Biochemist: This site on the anti-sigma regulatory factor, a serine/threonine protein kinase from Promicromonosporaceae, mixes greasy helical patches with charged side chains. How does a nanobody cover the first without leaving the second buried and unpaired?

The target is: MIVRRELDAAPSAVDEVLELVDGLTAGLGETVAFDLRLACEEIFVNIVSYAYPGGTGRASLTWEHDPVARRVTVTFEDSGIPFNPLDQPAPDLGVPIAEREIGGLGIVMARQRVDEMRYERAHGRNVLTLVKECRA

The starting nanobody is: QVQLVESGGGLVQAGGSLRLSCAASGSISSLNIMGWYRQAPGKQRELVAAITSFGSTYYADSVKGRFTISRDNAKNTVYLQMNSLKPGDTAVYYCNLRQRLTGGSESYWGQGTQVTVSS

Backbone model:
């Protein structure tokens, strides 16, 4: 099963992404649903926050569920500036001071809860892929 | 600027429960994550649980099934219900708020609240 969705890269579209993920993870078990929801939210919020500085843009989500392989693959694409959230420094956990971080704690949490995340920049687009295995 | 006020720590016997609260005030973005970290003597601070402003949650494996994080967005308050507490849960618990702003992000910490679980 493959589902594709075009979205505004805007805070108003975060609920749309999460409603889609909630529907697509129904029946995959609570842990898988929570982990995919967290990962998809963090990836999309990074696009909203950083892909189009000073402007607006579009993003796409491609959801692929292979029930035989028991695997979900989610791909996010945008045409914004090059931005790899996986290539960001780990957050500083010992400092009680506000500091600038891009792709910080949220991506760290998401990476711990999915089986693979990979980034590429191709044909003027950022492409971020995550893989979650749906084993009981 | 954001300020975090924690409450609900204390001494409890193993098997007992505690509920931590953390209220955030100040300039809070709609794109934020609130959560709880803990630090035991001689150990590094570790993430325990987190919840986004959209309700997505994360739990460390060591607390899954025993701890529940929730939030009240109207009050910018996060809660950690800690059940079936073990002596290994003894630590200072710190509230954290992280938020995304145009061109960056910010992170804020509370001063911590002690949780002690006696055997």
């Amino acid at each position: 099963m493959i589902v594709r969705r075009e979205l505004d890269a805007a805070p108003s579209a975060v609920d749309e992404v999460l409603e889609l993920v909630d529907g697509l993870t129904a029946g995959l078990g609570e842990t898988v649903a929570f982990d995919l929801r967290l990962a998809c939210e963090e990836i999309f919020v990074n696009i909203v926050s950083y892909a189009y500085p000073g402007g607006t843009g579009r993003a796409s989500l491609t959801w692929e569920h292979d029930p035989v392989a028991r695997r979900v693959t989610v791909t996010f694409e945008d045409s914004g500036i090059p931005f790899n959230p996986l290539d960001q420094p780990a957050p500083d956990l010992g400092v009680p001071i506000a500091e600038r971080e891009i792709g910080g704690l949220g991506i760290v949490m998401a990476r711990q809860r999915v089986d693979e995340m990979r980034y590429e920049r191709a044909h003027g687009r950022n492409v971020l892929t995550l893989v979650k295995e749906c084993r009981a | 600027q954001v300020q975090l006020v924690e409450s609900g720590g204390g001494l409890v016997q193993a098997g007992g429960s505690l509920r931590l609260s953390c209220a955030a005030s100040g300039s809070i973005s709609s794109l934020n994550i609130m959560g709880w970290y803990r630090q035991a003597p001689g150990k590094q601070r570790e993430l325990v649980a987190a919840i986004t402003s959209f309700g997505s949650t994360y739990y460390a494996d060591s607390v899954k099934g025993r701890f529940t994080i929730s939030r009240d967005n109207a009050k910018n308050t996060v809660y950690l219900q800690m059940n079936s507490l073990k002596p290994g849960d003894t630590a200072v618990y710190y509230c954290n708020l992280r938020q995304r702003l145009t061109g960056g992000s910010e992170s804020y910490w509370g001063q911590g609240t002690q949780v002690t679980v006696s055997s």

Structural biologist: Every structure and binding outcome here is computed, not measured. Numbering runs sequentially along each chain, without an antibody scheme. Initially, the binder's CDR2 lies against target R37, L38 and E41, while CDR3 reaches target E42, Y50 and L105.

Biochemist: What does Y58F in CDR2 do?

Structural biologist: It scores level with the start, which remains our template, the best design so far. The ring still rests against target L38, M109 and R113, so the lost hydrogen bond to Q112 appears dispensable.

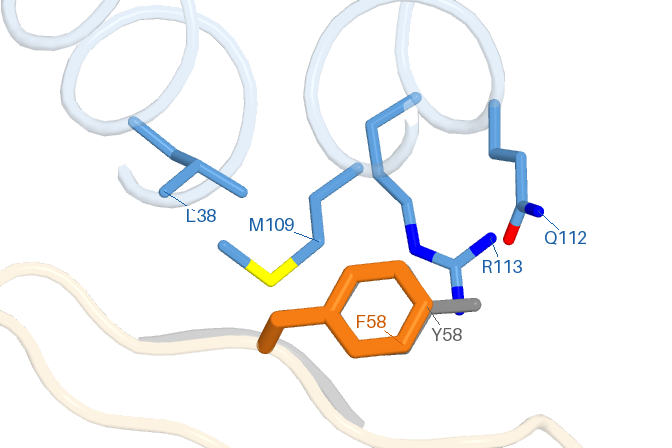
Y58F beside target L38, M109, Q112 and R113, with the old side chain gray, the new one orange and target residues blue. Only one of the repeated predictions is pictured each time, with dashes for its possible hydrogen bonds; the description keeps to bonds found in a majority of the models.

Biochemist: And L31M+R98L, in CDR1 and CDR3?

Structural biologist: The pair is predicted to strengthen binding and becomes the template. Methionine extends leucine's contact with target V45 to P11 and V48. Binder position 98 sheds its charge, keeps target L105 and exchanges target G104 for I102. Better nonpolar packing is plausible, but neither mutation can be credited alone.

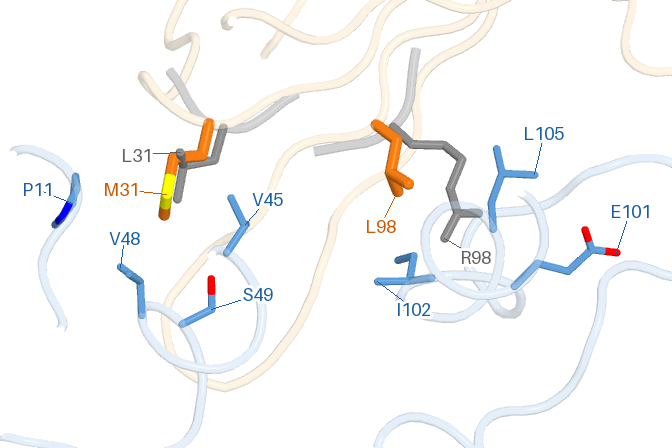
L31M+R98L with target P11, V45, V48, I102 and L105.

Biochemist: What about E106Y in CDR3?

Structural biologist: Predicted binding hardly changes, so the template stays. Glutamate only grazes target I102, whereas tyrosine meets target A98 and R100. Other contacts form too, but binder M31 loses target V48.

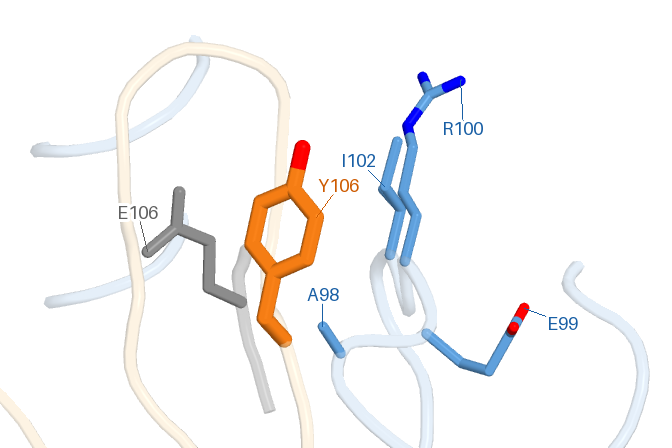
E106Y near target A98, E99, R100 and I102.

Biochemist: How does S56Y in CDR2 fare?

Structural biologist: The calculation strongly disfavors it. Serine hydrogen-bonds to target R37 and E41 and nestles against L38. The variant has no reliable placement, probably because a large ring cannot fit that polar niche.

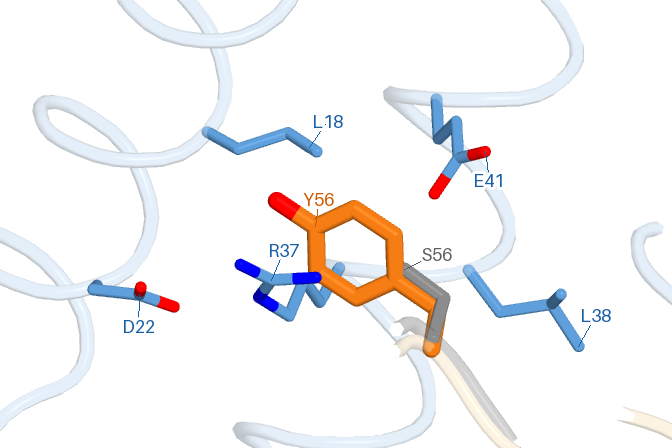
S56Y laid onto the template's pose, with target R37, L38 and E41.

Biochemist: And G104I+S105F in CDR3?

Structural biologist: That scores far below the template. Beforehand, binder G104 skims target Y50 and I102, and binder S105 leans on that isoleucine. Afterwards the binding mode is uncertain. Added bulk or lost glycine flexibility could be responsible.

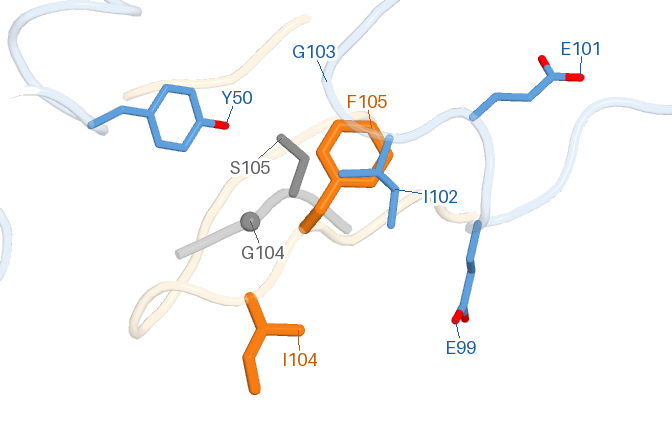
G104I+S105F laid onto the template's pose, near target Y50, E101 and I102.

Biochemist: What does S105P do?

Structural biologist: It comes out about even and is not kept. Contact moves from target I102 to G103, and the loop seems to tolerate proline's rigidity.

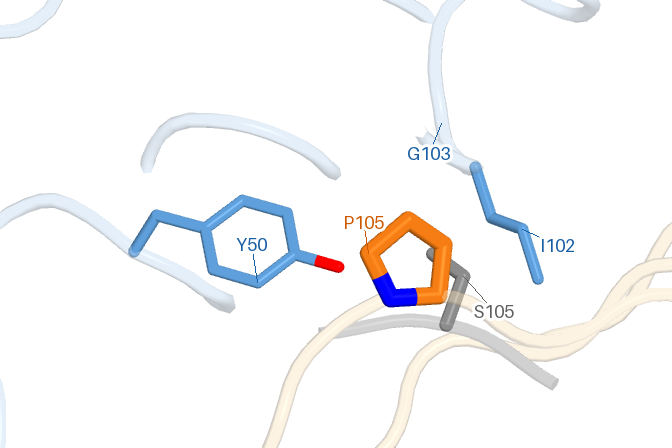
S105P with target Y50, I102 and G103.

Biochemist: How about R100Y+E106Y in CDR3?

Structural biologist: It is expected to hurt badly. In the template, binder R100 makes a salt bridge to target E42, hydrogen-bonds to N46 and touches V45, while binder E106 brushes target I102. The variant cannot be placed with confidence. Since E106Y alone is neutral, suspicion falls on R100Y or the combination.

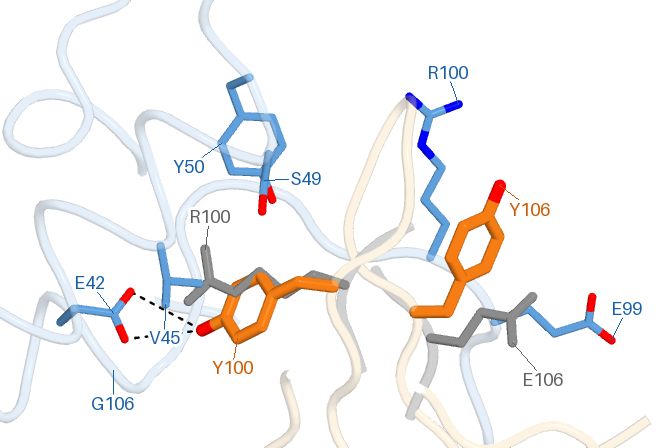
R100Y+E106Y with target E42, V45, Y50 and R100.

Biochemist: And L98F?

Structural biologist: It is predicted to weaken binding sharply. Leucine sits against target I102 and L105, but phenylalanine finds no lasting partner. Binder Y37 gains target I102, yet binder Y58 and Y59 lose hydrogen bonds to target Q112 and R113. The ring may be too bulky, disturbing the fit elsewhere.

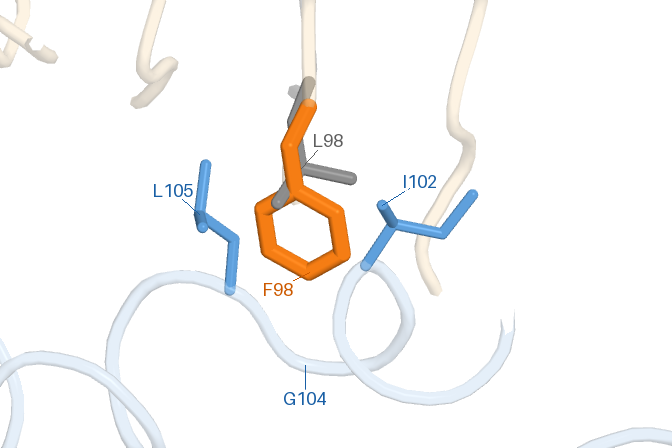
L98F beside target I102, G104 and L105.

Biochemist: And L98N?

Structural biologist: The calculation favors it, so the template now carries M31 and N98. Asparagine keeps target L105 and gives up I102, while binder I33 gains contact with target L105. I infer that a compact side chain lets its neighbors settle closer, which may matter more here than hydrophobicity.

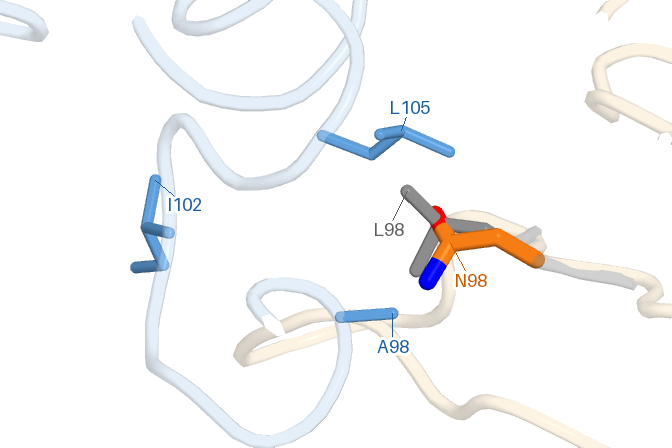
L98N beside target A98, I102 and L105.

Biochemist: What does R100Y do alone on this template?

Structural biologist: It scores about the same and is not adopted. Tyrosine replaces the salt bridge to target E42 with a hydrogen bond, loses the bond to N46, and still covers V45 and Y50. The positive charge seems unnecessary in this background.

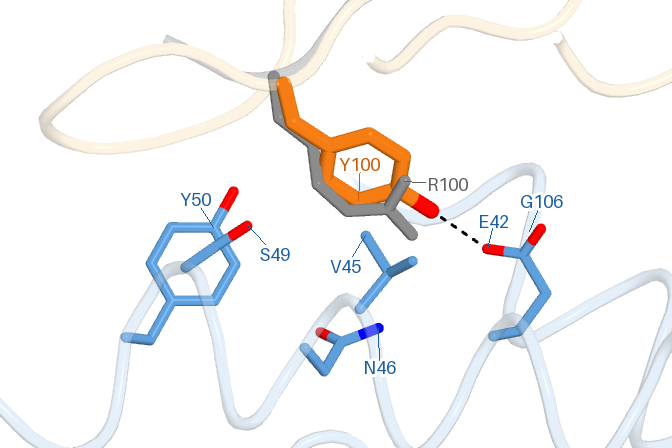
R100Y with target E42, V45, N46 and Y50.

Biochemist: What about I33W in CDR1?

Structural biologist: It is predicted to diminish binding. Tryptophan touches target L105 and M109 just as isoleucine does, but binder N98 loses target L105, perhaps crowded out by the indole.

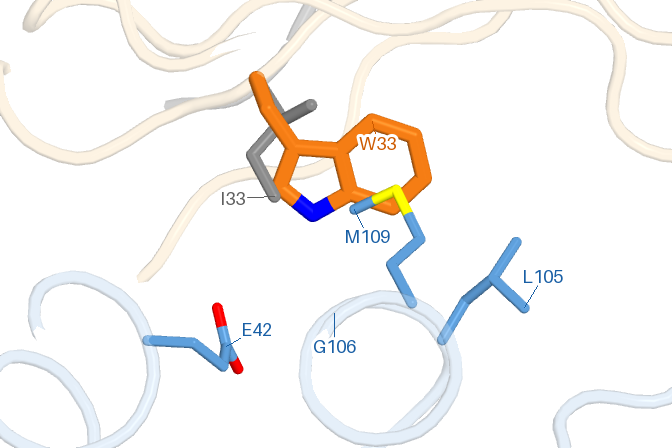
I33W with target E42, L105, G106 and M109.

Biochemist: And S56A+Y58E?

Structural biologist: That variant is heavily disfavored, and the binder shifts position. Alanine touches target F34 and L38 but cannot make serine's hydrogen bonds to R37 and E41. Glutamate keeps target M109 and reaches I97, abandoning L38, Q112 and R113. Binder I33, L47 and A50 all leave target M109. Losing the serine hydroxyl, the aromatic ring or both may unseat CDR2.

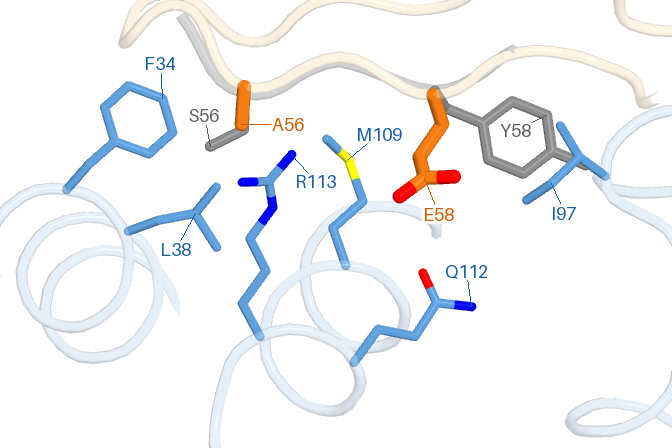
S56A+Y58E with the old binder laid onto the new pose, near target F34, L38, I97 and M109.

Biochemist: How does F54Y in CDR2 fare?

Structural biologist: It is expected to neither help nor hurt, so phenylalanine stays. Either ring lies against target V14, L18 and E41, with a backbone hydrogen bond to R37. The hydroxyl adds no evident partner.

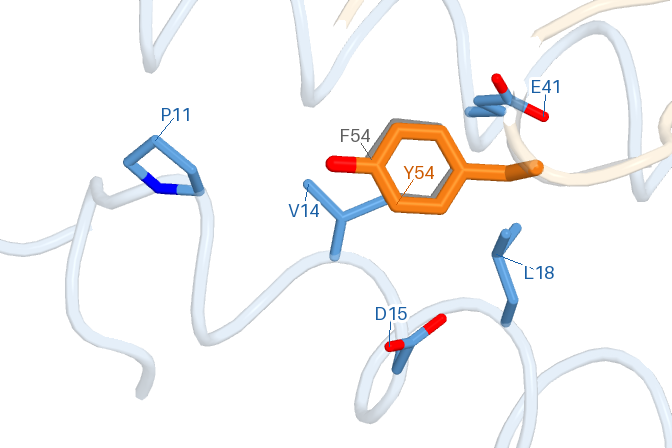
F54Y with target V14, D15, L18 and E41.

Biochemist: And S105T?

Structural biologist: It ties with the template, which stands. Here serine only skims target Y50, A98 and E101, and threonine is similarly loose near target Y50, E101, I102 and G104. A new hydrogen bond from binder K64 to target T31 brings no apparent benefit.

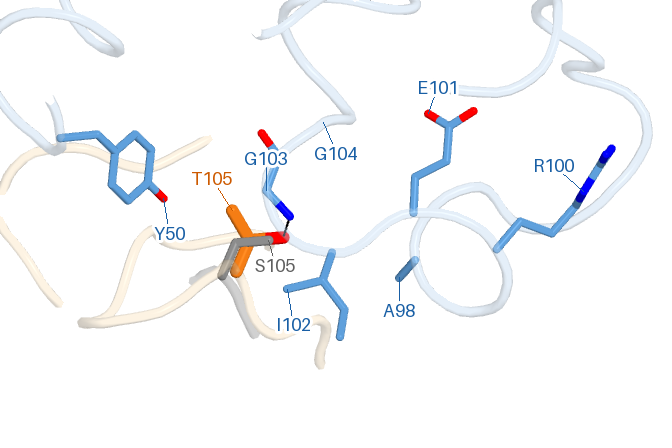
S105T near target Y50, A98, E101, I102 and G104.

Biochemist: What about G55Y+S56Y in CDR2?

Structural biologist: Binding is predicted to weaken greatly. Binder G55 has only glancing contact with target R37, but the serine that bonds to target R37 and E41 is replaced, and no dependable pose emerges. S56Y could account for this by itself.

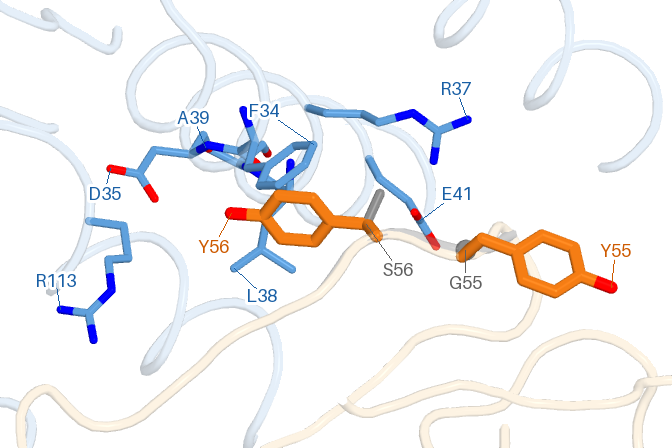
G55Y+S56Y laid onto the template's pose, with target F34, R37, L38 and E41.

Biochemist: And M31L+S56Y?

Structural biologist: It scores far below the template, with its placement unresolved. Binder M31, which touches target P11 and V45, returns to a leucine that the starting design accommodates. The likelier cause is again tyrosine displacing serine beside target R37 and E41.

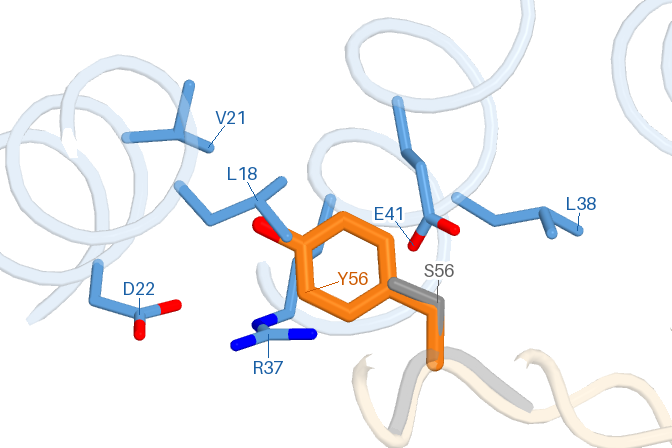
S56Y from M31L+S56Y, laid onto the template's pose near target R37, L38 and E41.

Biochemist: What does G55Y+R100Y+E106Y do?

Structural biologist: It is predicted to boost binding and becomes the template. Binder Y55, like glycine, merely brushes target R37. Binder Y100 trades arginine's salt bridge for a hydrogen bond and packing with target E42, losing N46 but keeping V45 and Y50. Binder Y106 lies against target R100 and I102, where glutamate has no stable contact. Framework Y37 and R45 gain target L93, and binder R45 also bonds to the backbone of target V95.

R100Y+E106Y is strongly disfavored on the L98 template, so N98, Y55 or both may change how that pair behaves. The contacts do not settle which.

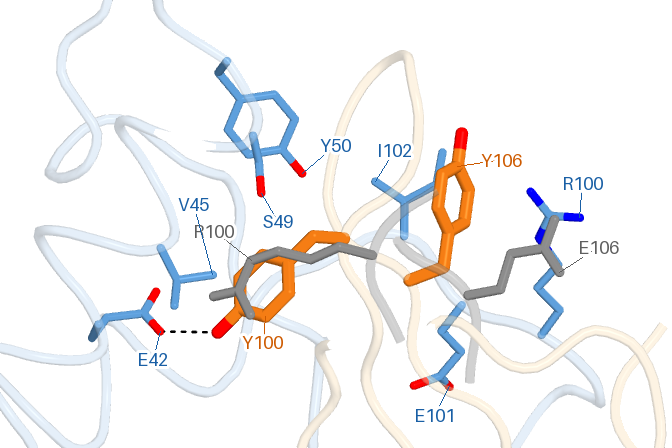
R100Y+E106Y from the triple variant, with target E42, V45, Y50, R100 and I102.

Biochemist: Which design is best overall?

Structural biologist: The one carrying L31M+G55Y+R98N+R100Y+E106Y. It scores far above the start, and its interface is predicted with confidence.

Its sequence is: QVQLVESGGGLVQAGGSLRLSCAASGSISSMNIMGWYRQAPGKQRELVAAITSFYSTYYADSVKGRFTISRDNAKNTVYLQMNSLKPGDTAVYYCNLNQYLTGGSYSYWGQGTQVTVSS

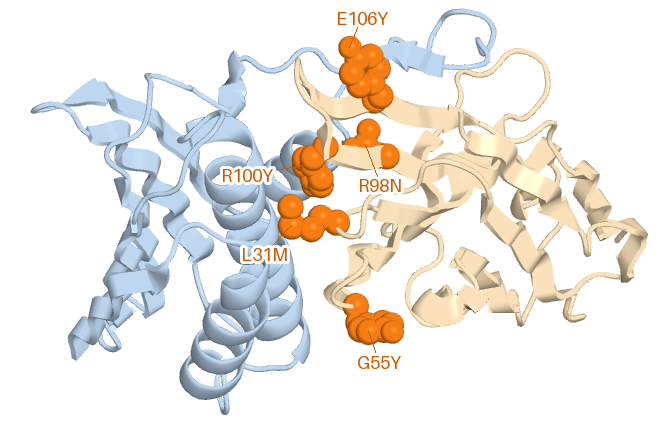
The final complex, target pale blue and binder pale orange, with side chains that differ from the start as orange spheres.

Biochemist: So what does this target want from a binder?

Structural biologist: The predictions favor a small hydrogen-bonding residue at binder position 56, facing target R37 and E41, with binder T52 also bonding to that glutamate. Aromatic rings at binder 54 and 58 cover the flanking nonpolar patches, and phenylalanine or tyrosine serves at either. Binder I33, L47 and A50 surround target M109, while a flexible hydrophobic residue at binder 31 reaches target P11 and V45.

In CDR3 they favor compact asparagine at 98 and a residue at 100 that both pairs with target E42 and covers target V45. Tyrosines at binder 55, 100 and 106 are favored as a set alongside N98, with CDR3 and the framework engaging the target stretch from D92 to G103.

They disfavor large rings at binder 33, 56 and 98, bulk at 104 and 105 together, and removing the hydroxyl at 56 along with the ring at 58.